Acyl carrier protein from *Desulfovibrio* was the target, in a sequence that may be one domain of the full protein. Proteins of this family are small helical carriers that ferry growing acyl chains between enzymes. This one is rich in aspartate and glutamate, so much of its surface is negatively charged.

Target sequence: MSVDIKALQQALKDAGIAPANGGEWLADVPLLRQGLDSIDFPAFIALLEDRFKVSISDAEMMRLRTLNDFAAFLDGKAG

The binder was a 90-residue minibinder built from three helices joined by short loops.

Starting design: NEYREIEERIRRILENPEFSEEDLEKIRQIIWLIFSAIKSFIKEKIEELRKRGIISPKEYREIVERAREFMIEVLKFVLEILEEKVRERQ

Folding the sequences together gives this model.
């Protein structure tokens, strides 16, 4: 099952994290450049670990920049 | 808000560095250690709540806000160190 970008966008919305532009999170732009605070980034990682029942190492966390990155990573874990 | 203001000041110092490349790497490593600690803290709180059932969006926001308050104090300390180091170079 592939991870849907809308599911990731919904997870951010459920956590009360909104993009700086007031619209939707762009899938191919780094989250930190779209208004994600430095505290929101590790919080999002923890949320994903809980929701998808995966473990995201510190090294993996450092490489994940965009929602496309996260979706591809999570798809790999599910496969 | 206070967190975003402090974060912005730190980012500007790091983007327009008066630090050597070696200093910047050390600071970057410290920042990633702080990220790891915050993730661990939030994960621990999520695990505690999950044992009691499904975690609501409100509970997630409360955990994040507690972590944000802690991070503000840590970032203030980091900012003081960075600003003092800039003054020493003058």

The model did not settle on one placement for this starting design against the target, so no contact could be assigned to any of its residues with confidence. It served as the first incumbent. Every structure and every outcome below was computed, not measured, and the predicted effects on binding may be mistaken.

### Round 1: Phe35Tyr and Arg68Pro

Two binder residues changed together: Phe35, in helix 2, became tyrosine, and Arg68, in helix 3, became proline. With the incumbent's placement unsettled, neither old side chain had a contact that could be named.

The pair was computed to be unfavorable, and the incumbent stayed as it was. The new design had no settled placement either, so contacts cannot explain the result. One possible reason is that proline fits poorly inside a helix, where it disturbs the regular backbone hydrogen bonding. The two replacements were not separated, however, so the tyrosine may have contributed.

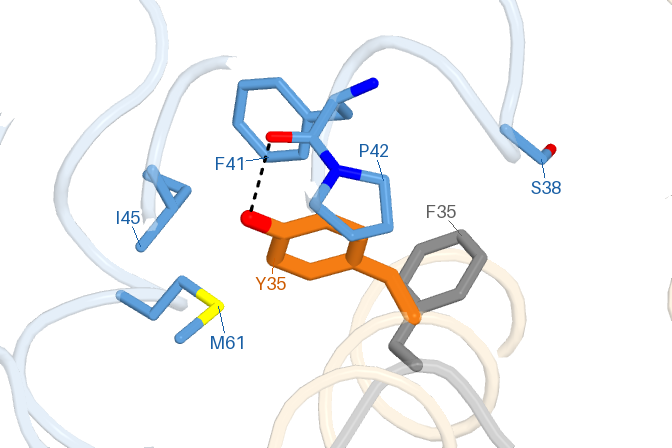
Phe35Tyr on the binder, with the old side chain in gray, the new one in orange and the target's Ser38, Phe41, Pro42, Ile45 and Met61 in blue. These views use one predicted model apiece and draw its polar contacts as dashes; the description keeps to bonds found in a majority of the models.

### Round 2: Tyr3Phe

Tyr3 lies in helix 1 of the binder. The replacement removed its hydroxyl group and kept the aromatic ring. The old residue again had no contact that could be assigned.

By the score the change was neutral, and tyrosine was retained in the incumbent. The placement remained uncertain, so the contacts offer no explanation. The two side chains are close in size and shape, which may be why so little changed.

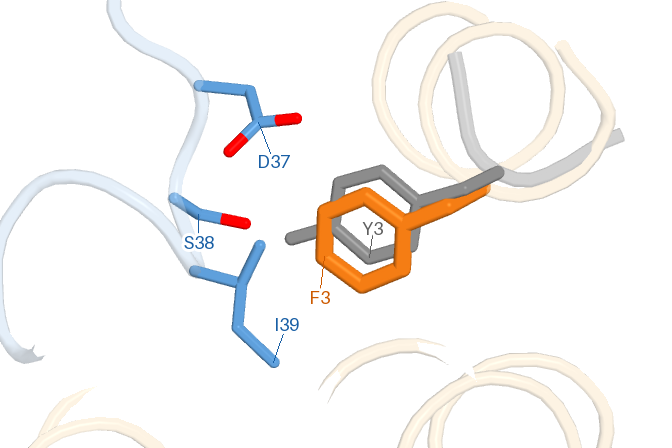
Tyr3Phe on the binder, near the target's Asp37, Ser38 and Ile39.

### Round 3: Phe35Ile and Ser36Val

These neighboring residues sit in helix 2 of the binder. One replacement exchanged an aromatic side chain for a smaller, branched aliphatic one; the other exchanged a small polar side chain for a hydrophobic one. Neither old residue had an assigned contact.

The pair was superior by the score, and both replacements were carried forward. Contacts could now be read: Ile35 lay against the target's Pro42, and Val36 against the target's Asp58. The added hydrophobic surface at position 36 and the more compact side chain at position 35 may both have helped, but the round cannot divide the credit.

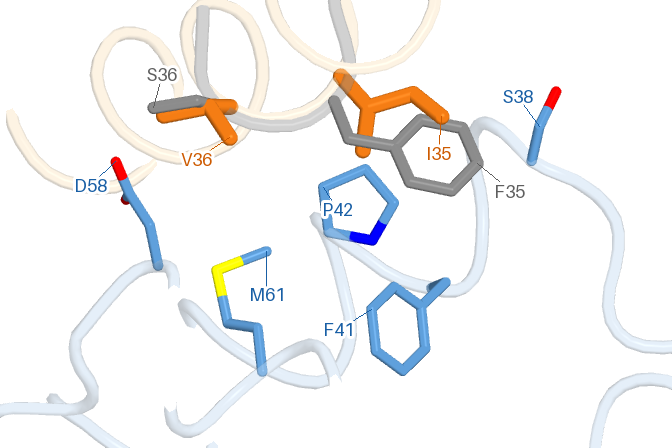
Phe35Ile and Ser36Val on the binder, with the target's Ser38, Phe41, Pro42, Asp58 and Met61.

### Round 4: Glu7His and Pro57Met

Glu7, in helix 1 of the binder, hydrogen-bonded to the target's Ser38. Pro57, in helix 3, made only slight contact with the target's Asp14. The replacements were histidine and methionine.

Together they were computed to be favorable, and both entered the incumbent. His7 kept the hydrogen bond to Ser38, while Met57 now rested on Asp14 and Leu47. Nearby, the binder's Tyr60 gave up a hydrogen bond to the target's Asp50 and gained contact with Ala15 and Ala43, along with a hydrogen bond to the backbone of Ala43. The binder's Arg61 lost its contact with Gly16. Methionine's longer hydrophobic side chain probably accounts for the new contact with Leu47, though the gain belongs to the pair. Removing a negative charge at position 7 may also suit an acidic target.

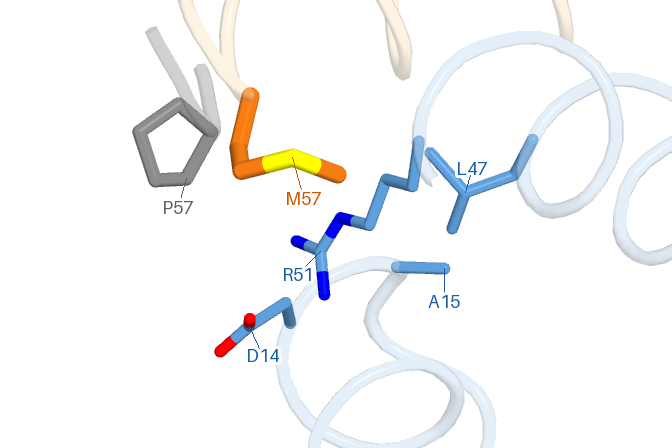
Pro57Met on the binder, with the target's Asp14, Ala15, Leu47 and Arg51.

### Round 5: Arg68Lys

Arg68, in helix 3 of the binder, formed salt bridges with the target's Asp37 and Asp40 and lay against Ile39. Lysine preserved the positive charge on a differently shaped side chain.

The replacement was inferior by the score, and arginine stayed. Lys68 still touched Ile39, but neither salt bridge remained. The likely reason is that arginine's broader charged group is better able to serve two neighboring acids than lysine's single amine.

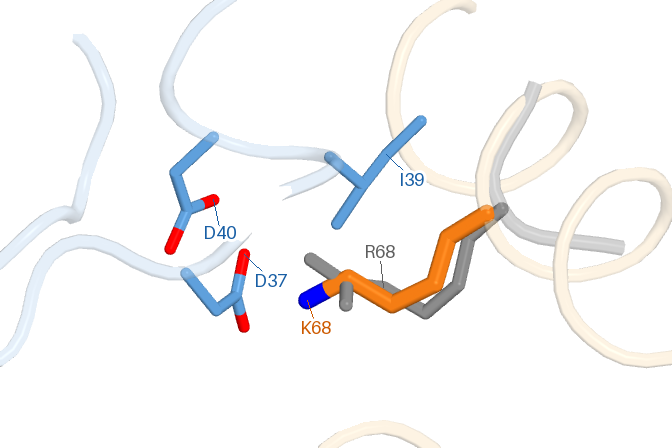
Arg68Lys on the binder, with the target's Asp37, Ile39 and Asp40.

### Round 6: Val36Ala and Lys39Met

Both residues lie in helix 2 of the binder. Val36 rested against the target's Asp58. Lys39 lay along Pro42, Ile45, Glu49 and Met61, formed a salt bridge with Glu49, and hydrogen-bonded to the backbone of Ile56. The replacements shortened the first side chain and removed the charge from the second.

The pair was computed to be strongly unfavorable, and the incumbent was unchanged. The model no longer gave a dependable placement, so no new contacts can be described. Loss of the positive charge facing Glu49 is a plausible cause, but the smaller side chain at position 36 was not tested separately.

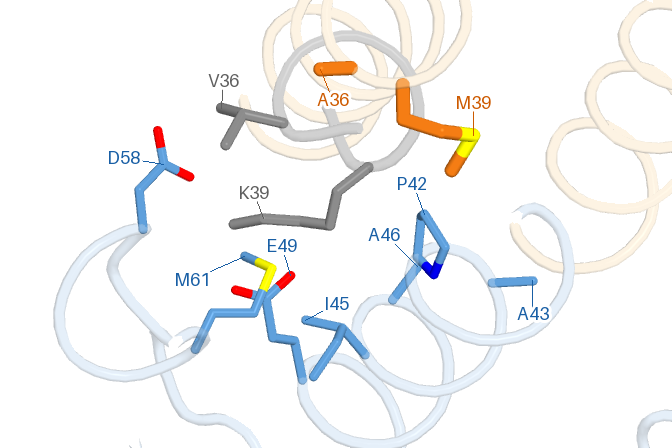
Lys39Met and Val36Ala on the binder, with the target's Pro42, Ala43, Ile45, Ala46, Glu49, Asp58 and Met61.

### Round 7: Lys39Phe and Tyr60Ile

Lys39 held the same contacts as before, including its salt bridge with the target's Glu49. Tyr60, in helix 3 of the binder, touched the target's Ala15, Ala43 and Leu47 and hydrogen-bonded to the backbone of Ala43. One replacement put an aromatic ring in place of a charge, and the other put an aliphatic side chain in place of an aromatic one.

By the score the result was far inferior to the incumbent, which was kept. The predicted placement became unreliable, leaving no new contacts to compare. An uncharged side chain at position 39 cannot form the salt bridge with Glu49, which may have weighed heavily; the share due to Tyr60Ile is unknown.

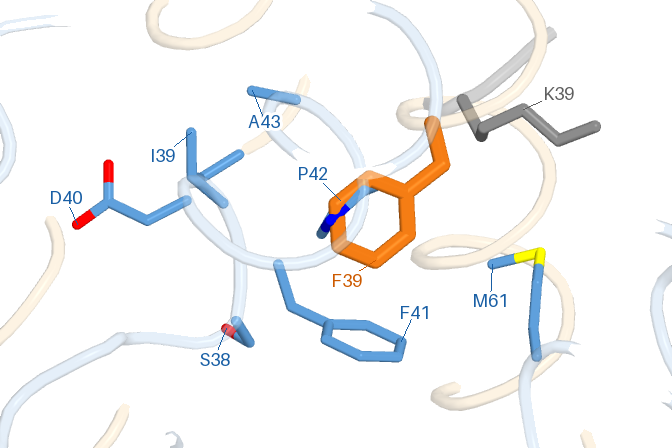
Lys39Phe on the binder, with the variant laid onto the earlier design's pose, near the target's Ser38, Ile39, Asp40, Phe41, Pro42, Ala43 and Met61.

### Round 8: Arg68Tyr

The incumbent's Arg68 still bridged to the target's Asp37 and Asp40 and touched Ile39. Tyrosine offered a large aromatic side chain without the positive charge.

This single replacement was computed to be strongly unfavorable, so arginine was retained. No trustworthy placement emerged for the variant. Because nothing else had changed, the loss can be assigned to position 68, and the missing charge beside two aspartates is the likeliest reason.

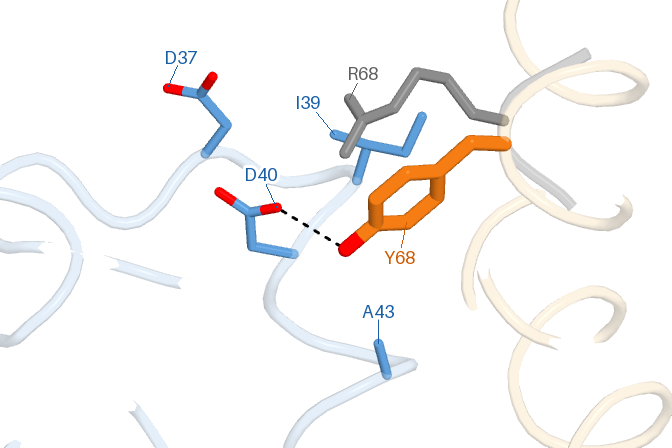
Arg68Tyr on the binder, with the target's Asp37, Ile39, Asp40 and Ala43.

### Round 9: Arg61Ser and Met71Leu

Both residues belong to helix 3 of the binder. Arg61 hydrogen-bonded to the backbone of the target's Asp14 and lay against Ala15. Met71 was only in light contact with Ser38 and Ile39. Serine is much shorter than arginine and uncharged, whereas leucine keeps methionine's hydrophobic character.

The combination proved far inferior by the score, and neither replacement was adopted. With the placement lost, the new side chains had no contacts to report. Arg61Ser was the more drastic chemical change, removing both reach and charge, so it is the more natural suspect, but the round does not prove it.

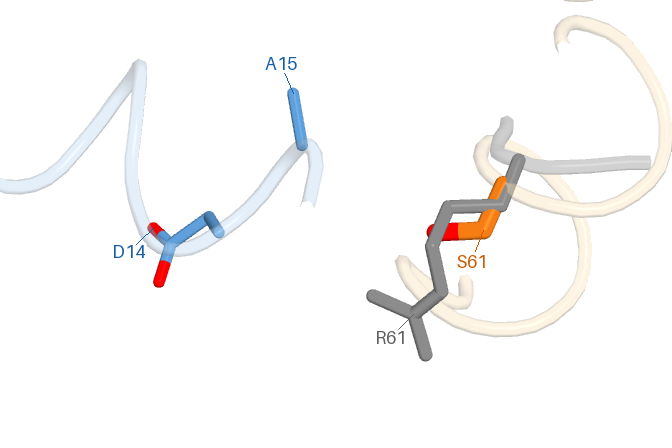
Arg61Ser on the binder, with the target's Asp14 and Ala15.

### Round 10: Lys39Tyr

Here Lys39 was replaced alone. It still touched the target's Pro42, Ile45, Glu49 and Met61, with the salt bridge to Glu49 and the hydrogen bond to the backbone of Ile56.

Tyrosine was computed to be strongly unfavorable, and lysine stayed in the incumbent. The variant had no dependable placement. As the only change, it ties the loss to position 39. Tyrosine can offer hydrophobic surface and a polar group, but not the positive charge that faced Glu49, which is the probable shortcoming.

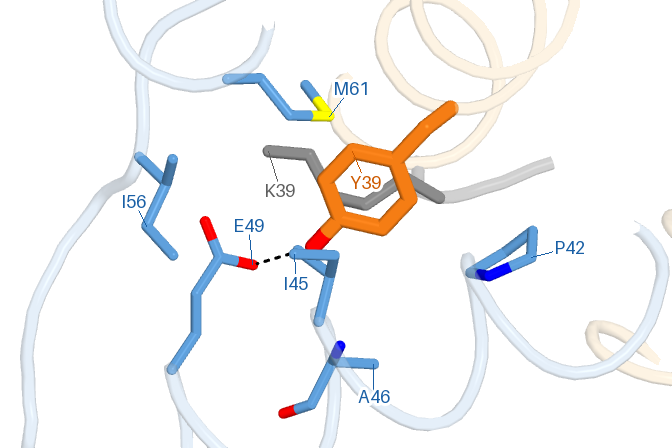
Lys39Tyr on the binder, with the target's Pro42, Ile45, Ala46, Glu49, Ile56 and Met61.

### Round 11: Trp32Met, Ala67Met and Arg68Leu

Trp32, in helix 2 of the binder, lay against the target's Phe41, Met61 and Met62. In helix 3, Ala67 made slight contact with Ile39, and Arg68 held its salt bridges to Asp37 and Asp40. All three became uncharged hydrophobic side chains.

The set was far inferior by the score, and the incumbent did not change. The model again failed to place the binder reliably. Loss of charge at position 68 fits the earlier result with tyrosine there, but the effects of Trp32Met and Ala67Met cannot be separated from it.

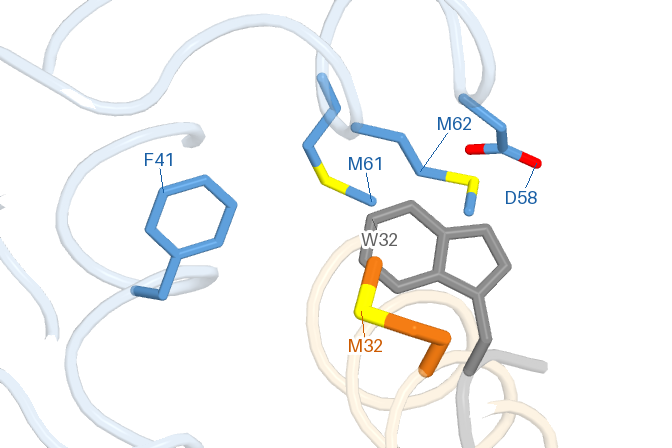
Trp32Met on the binder, with the target's Phe41, Asp58, Met61 and Met62.

### Round 12: Tyr3Phe, Lys39Trp and Arg61Lys

Tyr3 now had assigned contacts: it lay against the target's Asp37 and Ile39 and hydrogen-bonded to Ser38 and to the backbone of Ile39. Lys39 kept its salt bridge with Glu49, and Arg61 its hydrogen bond to the backbone of Asp14. The three replacements went in together.

They were computed to be strongly unfavorable, and none was carried forward. No new contacts could be assigned. Lys39Trp removed the charge that Lys39Tyr had also removed, making it a likely contributor; the other two remain unresolved here.

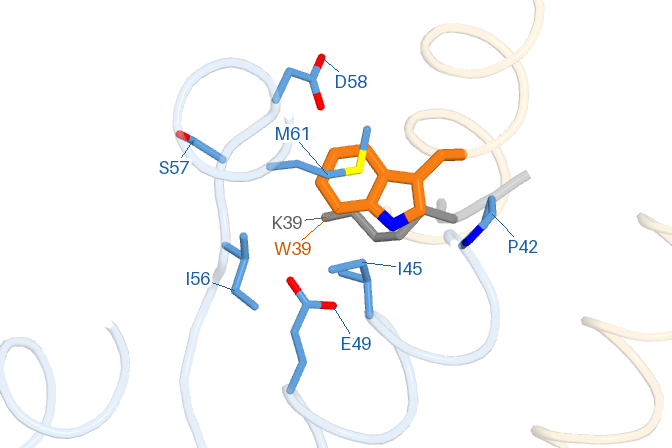
Lys39Trp on the binder, with the target's Pro42, Ile45, Glu49, Ile56, Ser57, Asp58 and Met61.

### Round 13: Tyr60Phe and Arg68Lys

Tyr60 touched the target's Ala15, Ala43 and Leu47 and hydrogen-bonded to the backbone of Ala43. Arg68 bridged to Asp37 and Asp40. The first replacement removed a hydroxyl group, and the second exchanged one positively charged side chain for another.

The pair was inferior by the score, so the incumbent kept both old residues. Phe60 still touched Ala15 and Leu47 but not Ala43. Lys68 kept Ile39 and the salt bridge with Asp40, but lost the one with Asp37. Elsewhere, the binder's Tyr3 and His7 lost their hydrogen bonds to Ser38, and Ile38 its contact with Ile39. The result agrees with the earlier loss for Arg68Lys alone, though this round does not isolate either replacement.

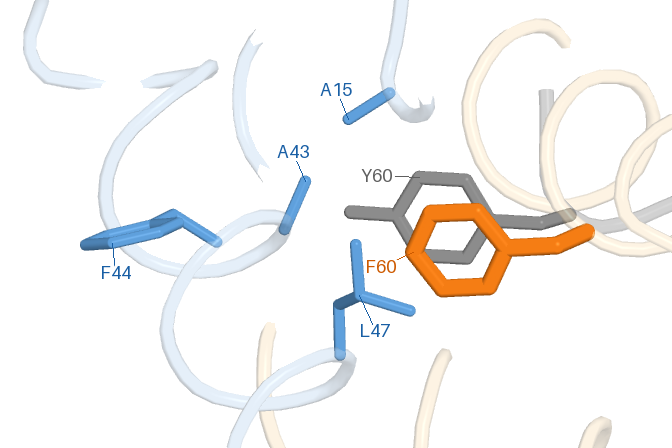
Tyr60Phe on the binder, with the target's Ala15, Ala43, Phe44 and Leu47.

### Round 14: Tyr60Phe

This time the replacement was made alone. The old Tyr60 had the same contacts with Ala15, Ala43 and Leu47 and the hydrogen bond to the backbone of Ala43.

The score showed no meaningful difference, and tyrosine remained in the incumbent. Phe60 kept all three hydrophobic contacts and lost only the hydrogen bond. The aromatic ring therefore seems to matter more here than the hydroxyl group.

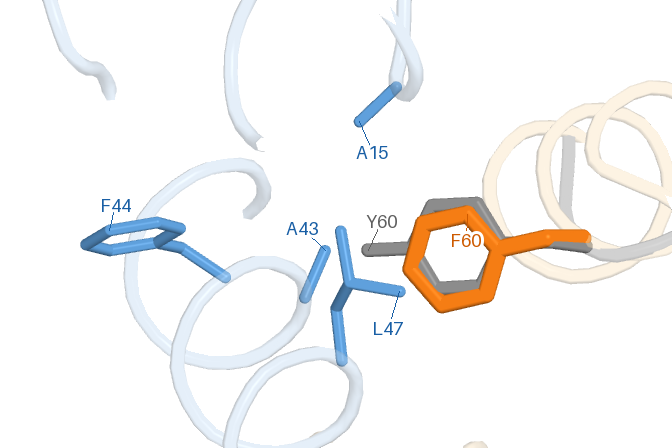
Tyr60Phe as a single replacement on the binder, with the target's Ala15, Ala43, Phe44 and Leu47.

### Round 15: Ile55Tyr

Ile55 lies in the loop between helices 2 and 3 of the binder and had no lasting contact with the target. Tyrosine brought a larger aromatic side chain with a polar end.

The replacement was far superior by the score and joined the incumbent. Tyr55 made only light contact with the target's Leu47 and Asp50. Its mixed character suits a hydrophobic residue beside an acidic one, but such slight contact does not fully explain so large a predicted gain.

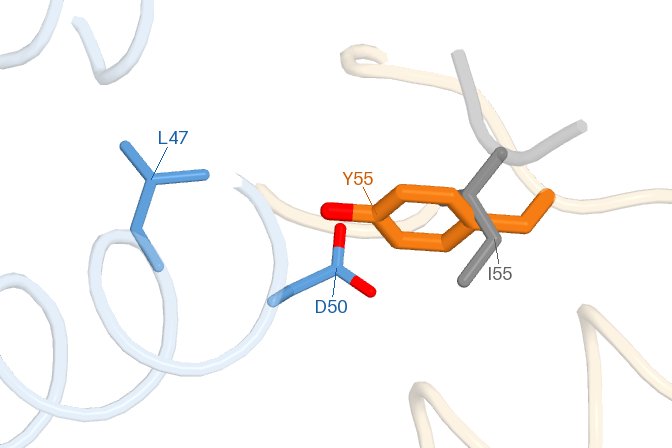
Ile55Tyr on the binder, with the target's Leu47 and Asp50.

### Round 16: Ile42Val, Ile46Arg and Arg50Asp

All three residues lie in helix 2 of the binder. Ile42 rested against the target's Ala43 and Ala46, and Ile46 against Ala46 and Asp50. Arg50 formed a salt bridge with Asp50, although it also sat near the positively charged Lys53.

The set was computed to be strongly unfavorable, and the incumbent stood. The placement was no longer reliable. Arg50Asp would set a negative charge near the target's Asp50, a likely source of repulsion, but the three effects were never separated.

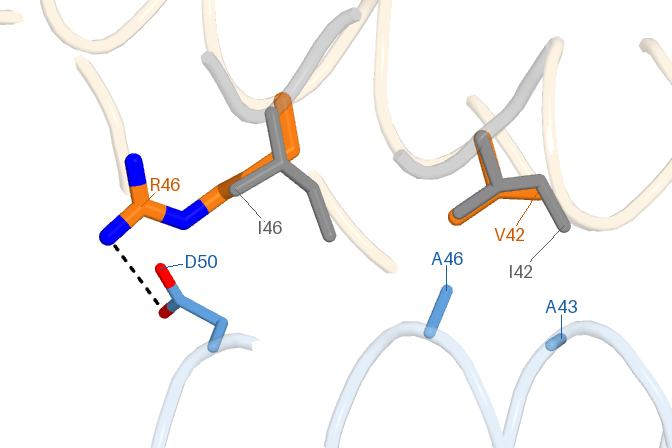
Ile46Arg and Ile42Val on the binder, with the target's Ala43, Ala46 and Asp50.

### Round 17: Tyr3Phe, Ile31Leu and Lys85Ile

Tyr3 touched Asp37 and Ile39 and hydrogen-bonded to Ser38 and to the backbone of Ile39. Ile31, in helix 2 of the binder, and Lys85, in helix 3, had no lasting contact with the target.

Together the replacements were superior by the score, and all three were carried forward. Phe3 lay against Asp37, Ser38 and Ile39 without the hydrogen bonds. The binder's Met71 moved its contact from Ile39 to Ser38, and Ile38 lost its contact with Ile39. Leu31 and Ile85 still touched nothing steadily. The contacts do not show where the gain arose.

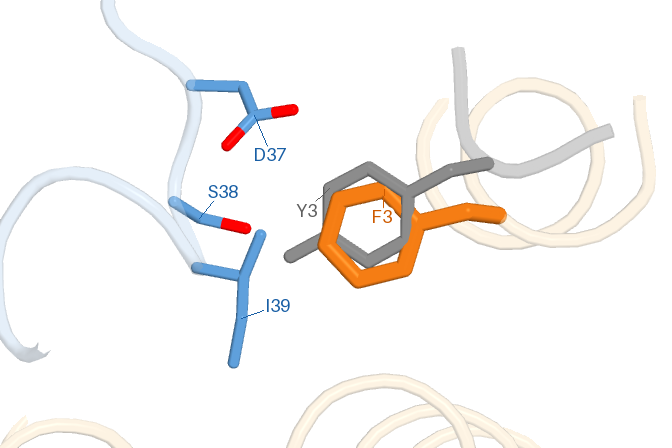
Tyr3Phe on the binder, with the target's Asp37, Ser38 and Ile39.

### Round 18: Ile35Met, Lys39Phe and Arg61Lys

Ile35 lay against the target's Ser38, Phe41 and Pro42. Lys39 touched Pro42, Ile45, Ala46, Glu49 and Met61, with its salt bridge to Glu49 and hydrogen bond to the backbone of Ile56. Arg61 hydrogen-bonded to the backbone of Asp14 and touched Ala15.

The combination was far inferior by the score, and the incumbent was kept. No placement could be trusted for the variant. Lys39Phe again removed the charge facing Glu49, the most probable contributor, while the other two replacements remain unresolved.

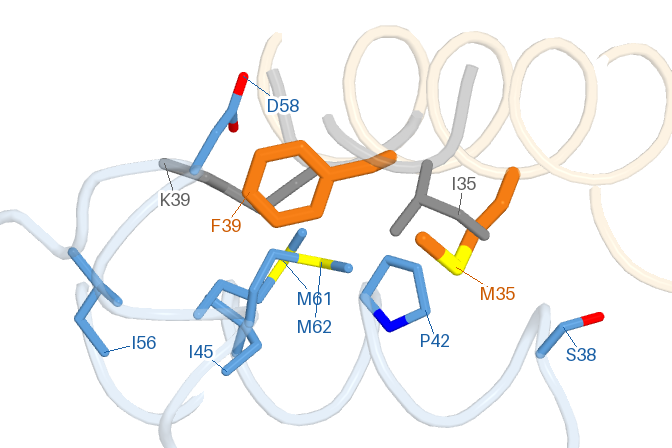
Lys39Phe and Ile35Met on the binder, with the target's Ser38, Pro42, Ile45, Ile56, Asp58, Met61 and Met62.

### The final design and what this target wants

The best design overall was the incumbent from Round 17. It carried Tyr3Phe, Glu7His, Ile31Leu, Phe35Ile, Ser36Val, Ile55Tyr, Pro57Met and Lys85Ile, was far superior to the starting design by the score, and had a confident predicted placement.

Final design: NEFREIHERIRRILENPEFSEEDLEKIRQILWLIIVAIKSFIKEKIEELRKRGIYSMKEYREIVERAREFMIEVLKFVLEILEEIVRERQ

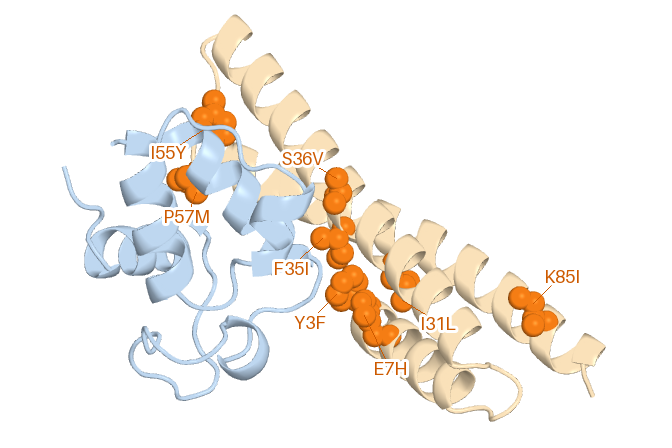
The whole final complex, with the target in pale blue, the binder in pale orange, and the side chains that differ from the start as orange spheres.

The predictions favor a binder that pairs hydrophobic contact with well-placed positive charge. Position 39 calls for lysine, facing the target's Glu49: tyrosine alone was strongly unfavorable, and every set containing methionine, phenylalanine or tryptophan there also failed. Position 68 calls for arginine near Asp37 and Asp40. Lysine was inferior and tyrosine far worse, so charge matters, and so does the shape of the group that carries it.

Position 60 favors an aromatic ring against Ala15, Ala43 and Leu47; its hydroxyl group appears dispensable. Tyrosine at position 55 has the clearest support of any gain, since it was tested alone, even though its contacts are slight. Isoleucine at 35, valine at 36 and methionine at 57 supply hydrophobic contact, but each arrived with a partner, so their separate value is uncertain. The same caution applies to phenylalanine at position 3, which was neutral when tested alone in the starting design.

Trp32, Ile42, Ile46, Arg50 and Arg61 also line the predicted interface. Keeping them is prudent, but they were changed only in groups, so their individual importance is unproven. What the predictions most clearly advise against is giving up positive charge at positions 39 and 68. Adding negative charge opposite the target's acidic residues is also a poor prospect on general grounds, though here it was tried only as part of a set.